Substitutions in a minibinder against a Campylobacter DUF7448 protein

The target was a DUF7448 domain-containing protein from Campylobacter.

Target sequence: MKITEYGIDLGIVFDNGNVLYDYHEQDCCEHNYADWEQLEKHALNYNFDEETFKIIPNDYGFRFGDKNRTFFIPCYSEQDGYYSDEVTISYVDKDDNVLLEINTKGE

Starting minibinder: SRILAPEERRAILRAGLRELEEAIAEARRRGVEYETLRKAYLRFRRLAISAYLDGRVEALEAVRRELDRLIAELRQ

Co-folded model of the target and the binder:
């Protein structure tokens, strides 16, 4: 599968209709997010192996890809340190079934 | 049909995301179920990505209409 659409602060859409997106259930005043603008341009030409597709939490972000290659997306938490820094990364199909989900932290 | 500059598209869609996040936070405080809030968020993100890549004013206006419907539903 290949990336067909990606949006700044919005996520990634694959050609099979699957979507990778970030979510944080906000408590108050924090803004926790993935910076999708940092997606490496080489990822746009990469053909991902659907069977081995994975998401891996990493310090202040996550990697996504397959058994052969992964790409890093940084995550951030804009706050004074009183609230959760958690960012949820979800991979869903075209019918909104969750296929994979992880939690990571924003810096 | 006018094509908006990328930075103008980003500004419109980011402002919309902020409005939705505020409505979600309000709905969460009223006890709306997590899956309902998450589905509204995902719905908006799919539309926003598609409209960003389209770039036409009409596409952004369609996202605005859907955003207003999502917010209204969350506030019921």
């Amino acid at each position: 599968m290949k990336i067909t659409e990606y949006g700044i602060d919005l996520g990634i859409v694959f050609d099979n209709g699957n979507v990778l997106y970030d979510y944080h259930e906000q408590d108050c005043c924090e803004h926790n997010y993935a910076d999708w603008e940092q997606l490496e341009k080489h990822a746009l030409n990469y053909n991902f192996d659907e069977e081995t597709f994975k998401i891996i939490p990493n310090d202040y972000g996550f990697r996504f890809g397959d058994k052969n290659r992964t790409f890093f997306i940084p995550c951030y938490s804009e706050q004074d340190g009183y609230y959760s820094d958690e960012v949820t990364i979800s991979y869903v199909d075209k019918d909104d079934n969750v296929l994979l989900e992880i939690n990571t932290k924003g810096e | 049909s006018r094509i908006l500059a990328p930075e103008e598209r980003r500004a419109i869609l980011r402002a919309g995301l902020r409005e939705l996040e505020e409505a979600i936070a309000e709905a969460r405080r009223r006890g709306v179920e997590y899956e309902t809030l998450r589905k509204a968020y995902l719905r908006f993100r799919r539309l926003a990505i598609s409209a960003y890549l389209d770039g036409r004013v009409e596409a952004l206006e369609a996202v605005r209409r859907e955003l207003d419907r999502l917010i209204a539903e969350l506030r019921q």

All structures and binding changes described here were computed by a model rather than measured.

1. In the binder, Arg38 to Glu with Arg46 to Phe gave reason to expect weaker binding than that of the starting design. Both arginines lay on the second helix. Arg38 had hydrogen-bonded to target Tyr21 and Ser90 and formed a salt bridge with Glu101. Arg46 had paired with target Asp96, rested on Val19 and hydrogen-bonded to the backbone of Gly17 and Asp93. The variant could not be placed reliably, but removing positive charge from these acidic surroundings was a plausible cause.

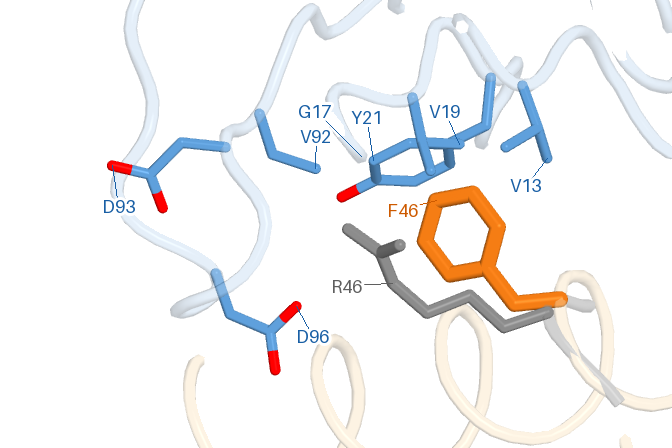
Arg46 to Phe, overlaid on the earlier pose, with the old side chain gray, the new one orange, and target residues including Val19 and Asp96 blue. Each close-up shows one of several predicted models, with close polar atoms joined by dashes; the text goes by what most predictions agree on, which may be fewer bonds.

2. Leu13 to Gly with Arg46 to Lys performed worse in the predictions than the starting design. Binder Leu13 had no stable target contact, though glycine may have loosened the first helix. Lysine kept the charge at position 46 but lacked the branched guanidinium group that lets arginine engage backbone and carboxylate together. The pose was uncertain, and either substitution could have been responsible.

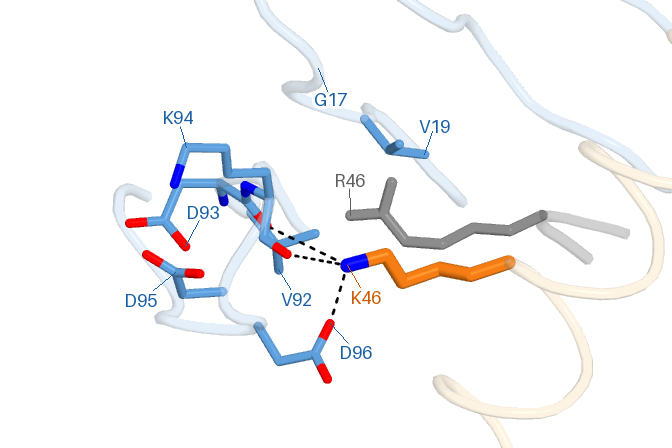
Arg46 to Lys, with target Gly17, Val19, Asp93 and Asp96.

3. Predicted binding strength for Ser50 to Asn seemed level with that of the starting design, which was kept. The serine, on the binder's second helix, had made no lasting contact with the target. No dependable pose emerged, but exchanging small polar side chains there probably disturbed little.

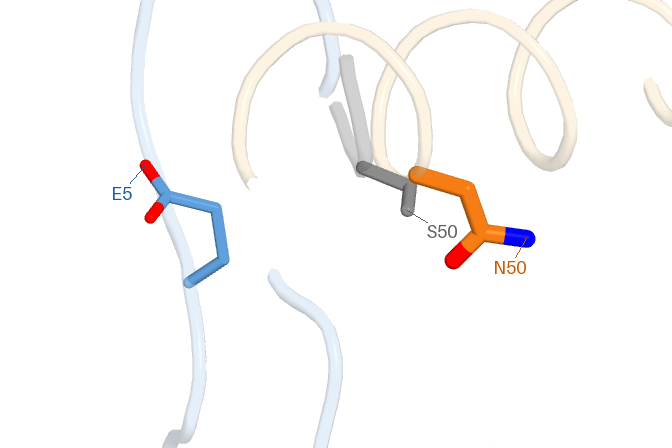
Ser50 to Asn, with target Glu5.

4. Leu17 to Phe with Arg46 to Tyr was compared with the starting design, and its modelled binding was judged worse. Leu17, on the binder's first helix, had only grazed target Asp9. Tyrosine at binder position 46 could offer a hydrogen bond but no charge for target Asp96. That suggested a cause, although the geometry was unresolved and the bulkier Phe17 may have contributed.

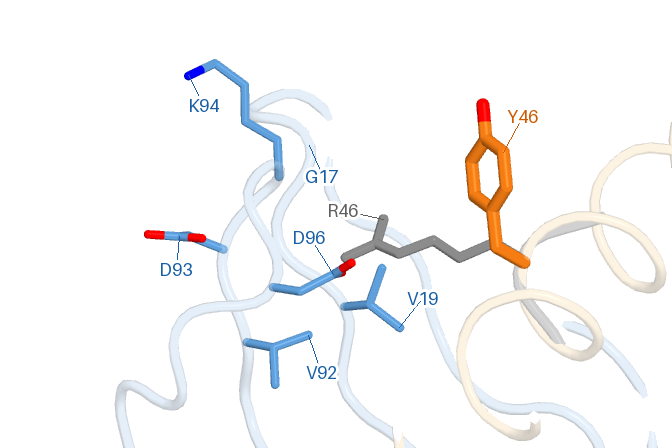
Arg46 to Tyr, overlaid on the earlier pose, with target Gly17, Val19, Asp93 and Asp96.

5. With Arg18 to Glu and Tyr41 to Glu, predicted affinity was roughly retained, and the starting design stayed. Binder position 18 lost its hydrogen bond to target His31, while position 41 kept its packing against target Tyr23 but left Tyr21. Binder Arg38 and Tyr52 gained packing against target Tyr23 and Ile8, respectively, which may have offset the losses.

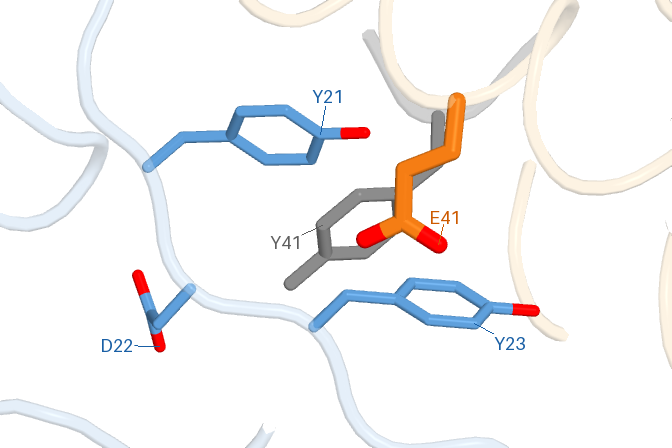
Tyr41 to Glu, with target Tyr21, Asp22 and Tyr23.

6. Arg38 to Ser alone was expected to make binding weaker than in the starting design. The model did not settle on a pose, but serine is uncharged and was presumably too short to replace the arginine's reach toward target Tyr21, Ser90 and Glu101.

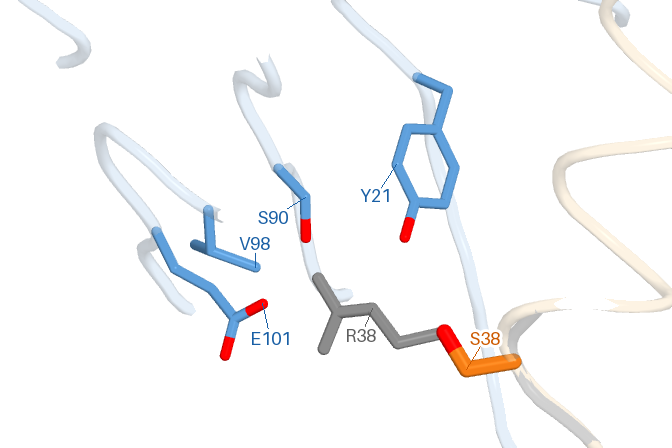
Arg38 to Ser, overlaid on the earlier pose, with target Tyr21, Ser90, Val98 and Glu101.

7. Leu42 to Arg with Ile49 to Leu performed on par with the starting design in the predictions and was not adopted. On the binder's second helix, Leu42 had lain against target Tyr21, Val92 and Asp96, and Ile49 against target Glu5, Leu10 and Val13. Leucine preserved the hydrophobic character of position 49, and arginine's long stem might have stood in for Leu42. Without a reliable pose, tolerance could not be distinguished from opposing effects.

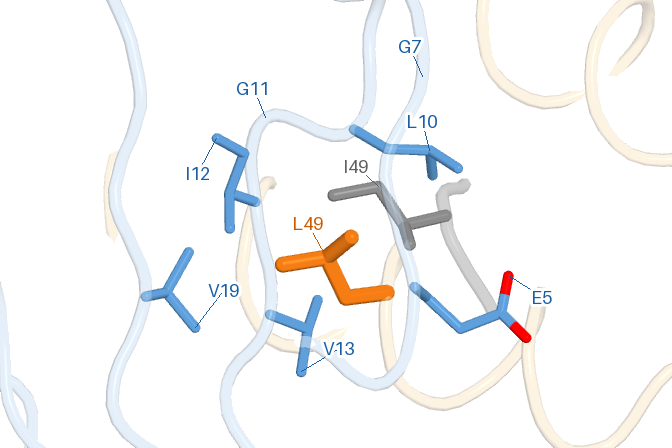
Ile49 to Leu, with target Glu5, Leu10, Ile12 and Val13.

8. Computed binding strength for Arg10 to His with Arg45 to Lys seemed higher than for the starting design, and this variant became the best design so far. Binder position 10 traded a salt bridge with target Glu37 for packing against Ile8. Binder Lys45 kept the salt bridge with target Asp22, the packing against Leu10 and Tyr21, and the hydrogen bond to the Leu10 backbone, while another backbone bond moved from Asp9 to Asp22. Elsewhere, binder Arg28 lost its bond to the target Gln26 backbone, and binder Arg38 lost its links to target Ser90 and Glu101. The contacts did not clearly explain the gain.

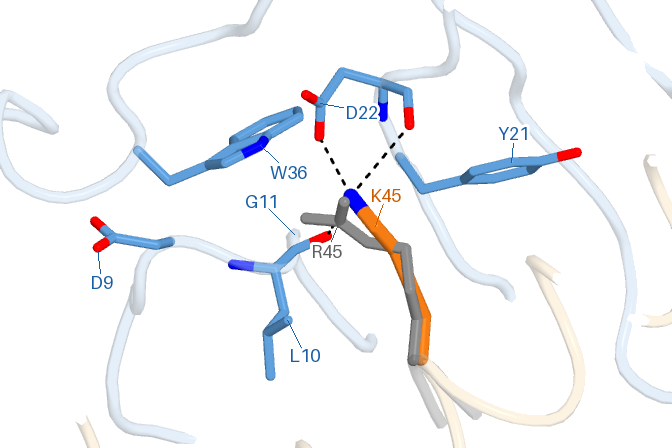
Arg45 to Lys, with target Asp9, Leu10, Tyr21 and Asp22.

9. Arg38 to Phe with Lys45 to Ala was set against the best design so far, and its predicted binding was judged far worse. Binder Arg38 had by then only brushed the target, whereas Lys45 had been closely engaged with target Leu10, Tyr21 and Asp22. Alanine could supply neither that charge nor that reach. This was a likely cause, but the pose was uncertain and Phe38 may have added to the loss.

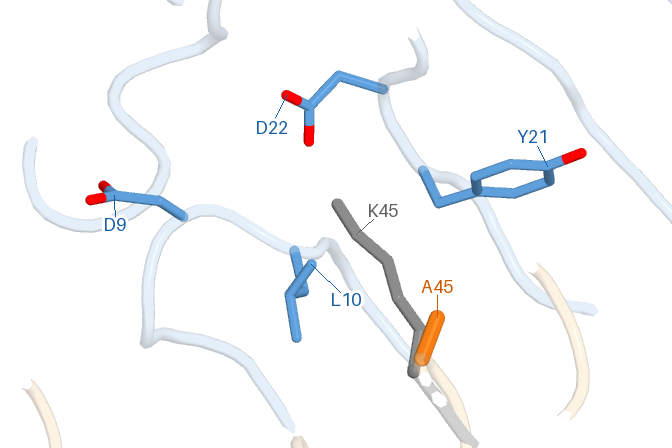
Lys45 to Ala, with target Asp9, Leu10, Tyr21 and Asp22.

10. With Leu42 to His and Tyr52 to Ala, predicted affinity diminished relative to the best design so far. Binder Leu42 had fitted against target Tyr21, Val92 and Asp96, and binder Tyr52 against target Ile8. A more polar ring at the first site and a much smaller side chain at the second may have reduced nonpolar contact, though no trustworthy structure confirmed it.

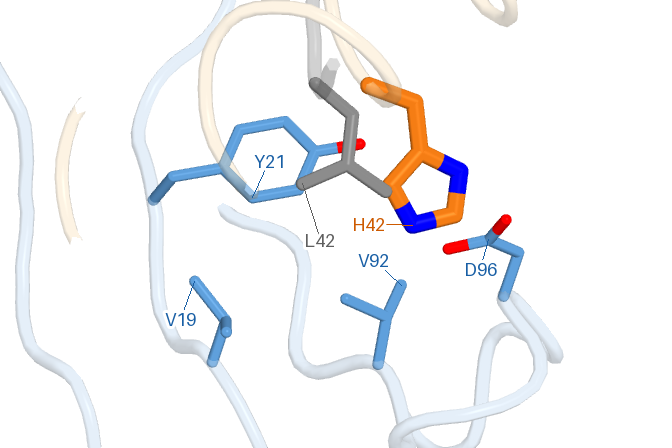
Leu42 to His, with target Val19, Tyr21, Val92 and Asp96.

11. Ala25 to Met with Arg46 to Gly gave reason to expect far weaker binding than that of the best design so far. Binder Ala25 had sat against target Gln26, where methionine may have been too large. Glycine removed the side chain that had held target Gly17, Val19, Asp93 and Asp96, and it also tends to destabilize helices. The variant's placement was unclear, so these causes remained inferences.

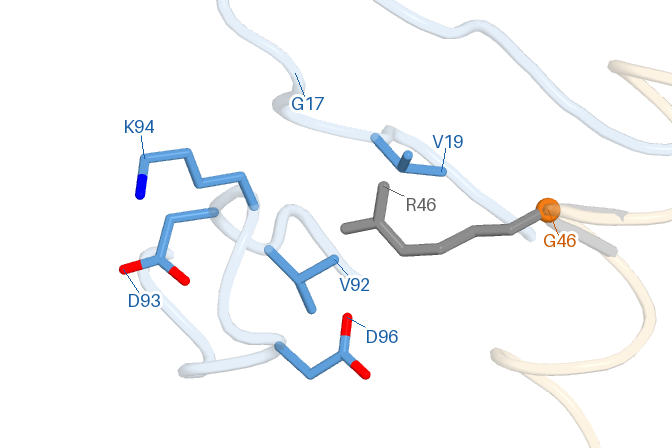
Arg46 to Gly, overlaid on the earlier pose, with target Gly17, Val19, Asp93 and Asp96.

12. Phe44 to Asn performed worse in the model than the best design so far, although neither residue made steady contact with the target. Binder Arg28 lost a salt bridge with target Asp27 and binder Ala48 lost its packing against target Leu10, while binder Arg38 recovered its links to target Ser90 and Glu101. The effect was presumably indirect, perhaps because the phenylalanine had supported the binder's own helix packing.

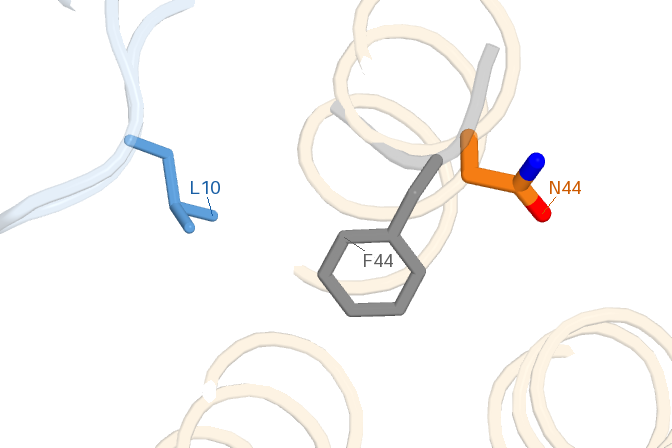
Phe44 to Asn, with target Leu10.

13. Predicted binding strength for Ser50 to Pro with Tyr52 to Met seemed higher than for the best design so far, and both were carried forward. Unlike the serine, binder Pro50 packed against target Glu5. Binder Met52 only skimmed target Gly7 and Ile8, where the tyrosine had rested on Ile8. Binder Glu21 gained a hydrogen bond to target His31, binder Ile24 met target Gln26, and binder Tyr41 exchanged packing against target Tyr21 for a bond to the His24 backbone. Proline can bend a helix, so these scattered changes may have reflected a reseating of the binder, but neither substitution was tested alone.

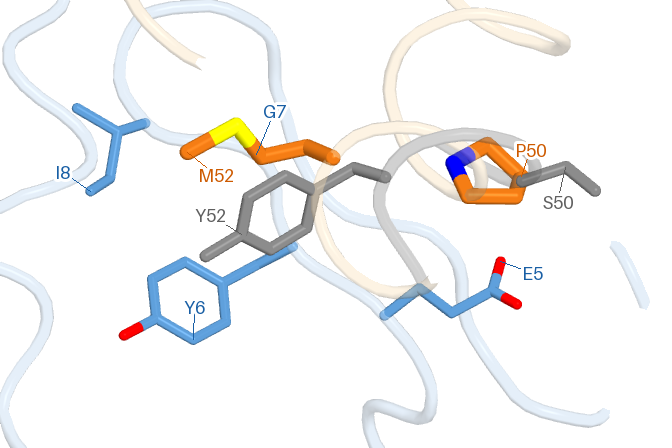
Ser50 to Pro and Tyr52 to Met, with target Glu5, Tyr6, Gly7 and Ile8.

14. With Leu53 to His, predicted affinity improved over the best design so far, and the substitution was kept. The binder's leucine had simply leaned on target Glu5. Histidine preserved that contact, added packing against target Tyr6, and hydrogen-bonded to the backbone of Thr4 and Tyr6. A compact ring with polar nitrogens apparently suited this exposed backbone, enough to outweigh the loss of a hydrogen bond between binder Arg38 and target Tyr21.

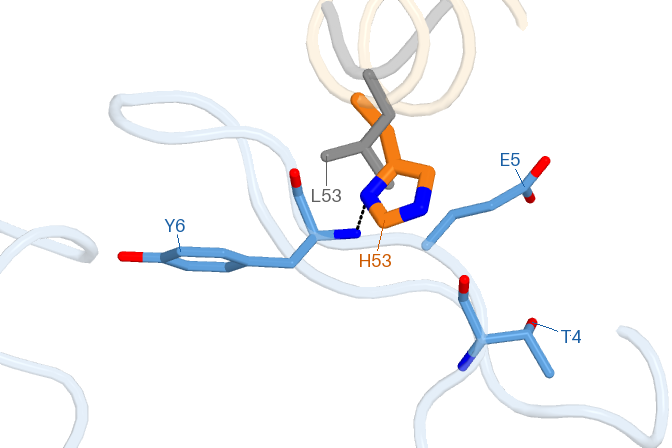
Leu53 to His, with target Thr4, Glu5 and Tyr6.

15. Arg14 to His with His53 to Arg was compared with the best design so far, and its computed binding was judged far worse. At binder position 14, a salt bridge with target Asp9 became a hydrogen bond. Binder Arg53 still touched target Glu5 but lost the Tyr6 packing and the backbone bonds to Thr4 and Tyr6. Either loss could have mattered, and added contacts from binder Arg38 to target Tyr21 and binder Leu42 to target Val19 evidently did not compensate.

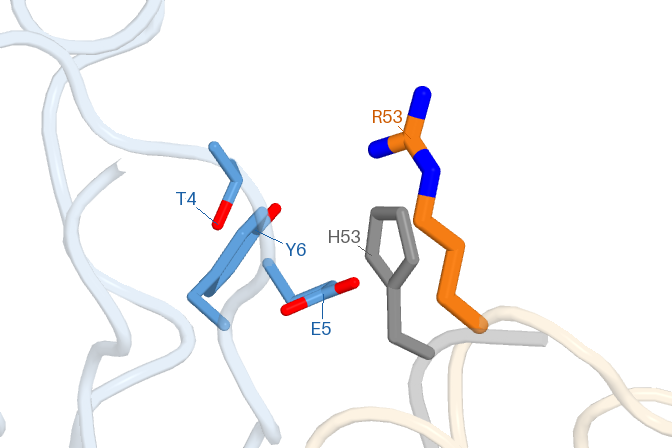
His53 to Arg, with target Thr4, Glu5 and Tyr6.

16. Tyr41 to Arg with Ile49 to Leu was expected to make binding stronger than in the best design so far, and both were adopted. Binder Arg41 kept the packing against target Tyr23 and added a salt bridge with Glu25. Binder Leu49 retained the isoleucine's contacts with target Glu5 and Leu10 through Val13, and also reached Tyr6. Binder Arg38 engaged target Val98 and the Asp96 backbone. Binder Arg28 regained the target Gln26 backbone but lost Asp27, and binder Glu21 and Ala25 no longer packed against Gln26. The new charge pair and the broader fit were both plausible contributors.

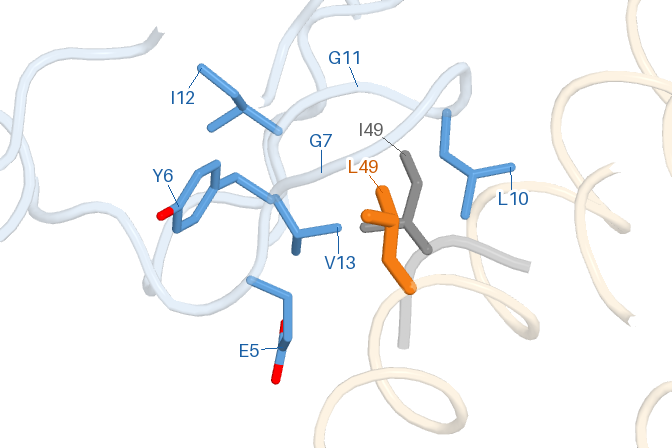
Ile49 to Leu, with target Glu5, Tyr6, Leu10 and Val13.

17. Leu42 to Tyr with Leu49 to Val performed far worse in the predictions than the best design so far, and yielded no reliable pose. Tyrosine may have crowded the site formed by target Tyr21, Val92 and Asp96. Valine, shorter and less suited to helices than leucine, may have failed to span the target surface from Glu5 and Tyr6 to Val13.

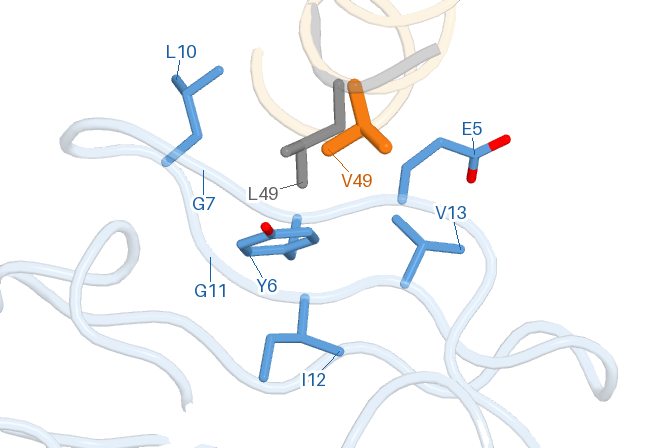
Leu49 to Val, overlaid on the earlier pose, with target Glu5, Tyr6, Leu10 and Val13.

Variant 16 was the best overall, with a confidently modelled interface and far better predicted binding than the starting design. It carried Arg10 to His, Tyr41 to Arg, Arg45 to Lys, Ile49 to Leu, Ser50 to Pro, Tyr52 to Met and Leu53 to His.

Final sequence: SRILAPEERHAILRAGLRELEEAIAEARRRGVEYETLRKARLRFKRLALPAMHDGRVEALEAVRRELDRLIAELRQ

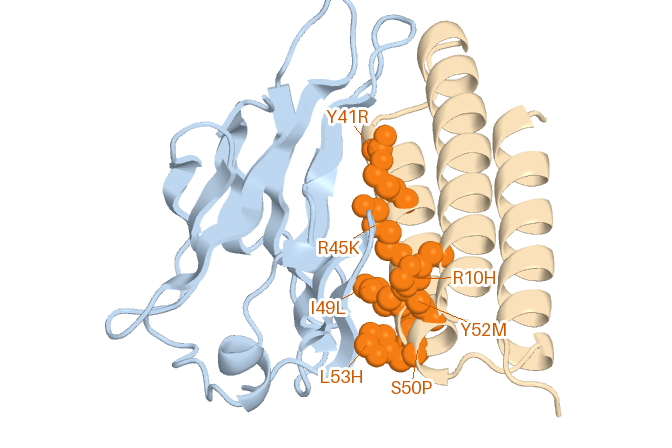
The whole final complex, with the target pale blue, the binder pale orange, and side chains that differ from the start as orange spheres.

The predictions favored an interface carried mainly by the binder's second helix, with positive side chains facing the target's acids. Binder Arg41, Lys45 and Arg46 paired with target Glu25, Asp22 and Asp96, respectively, and first-helix Arg14 and Arg28 with target Asp9 and Glu25. Leucines at binder positions 42 and 49 covered the target patches around Tyr21 and Val92 and around Leu10 and Val13. Histidine at binder position 53 bonded to target backbone, while binder His10, Pro50 and Met52 packed along target Glu5 to Ile8.

Single substitutions supported Arg38, Phe44 and His53 in the binder, whereas the other preferences rested on paired changes or modelled contacts. The predictions disfavored serine at 38 and asparagine at 44, along with variants that replaced Arg46, cut Lys45 to alanine, put a ring at 42, shortened Leu49 to valine, or combined His14 with Arg53.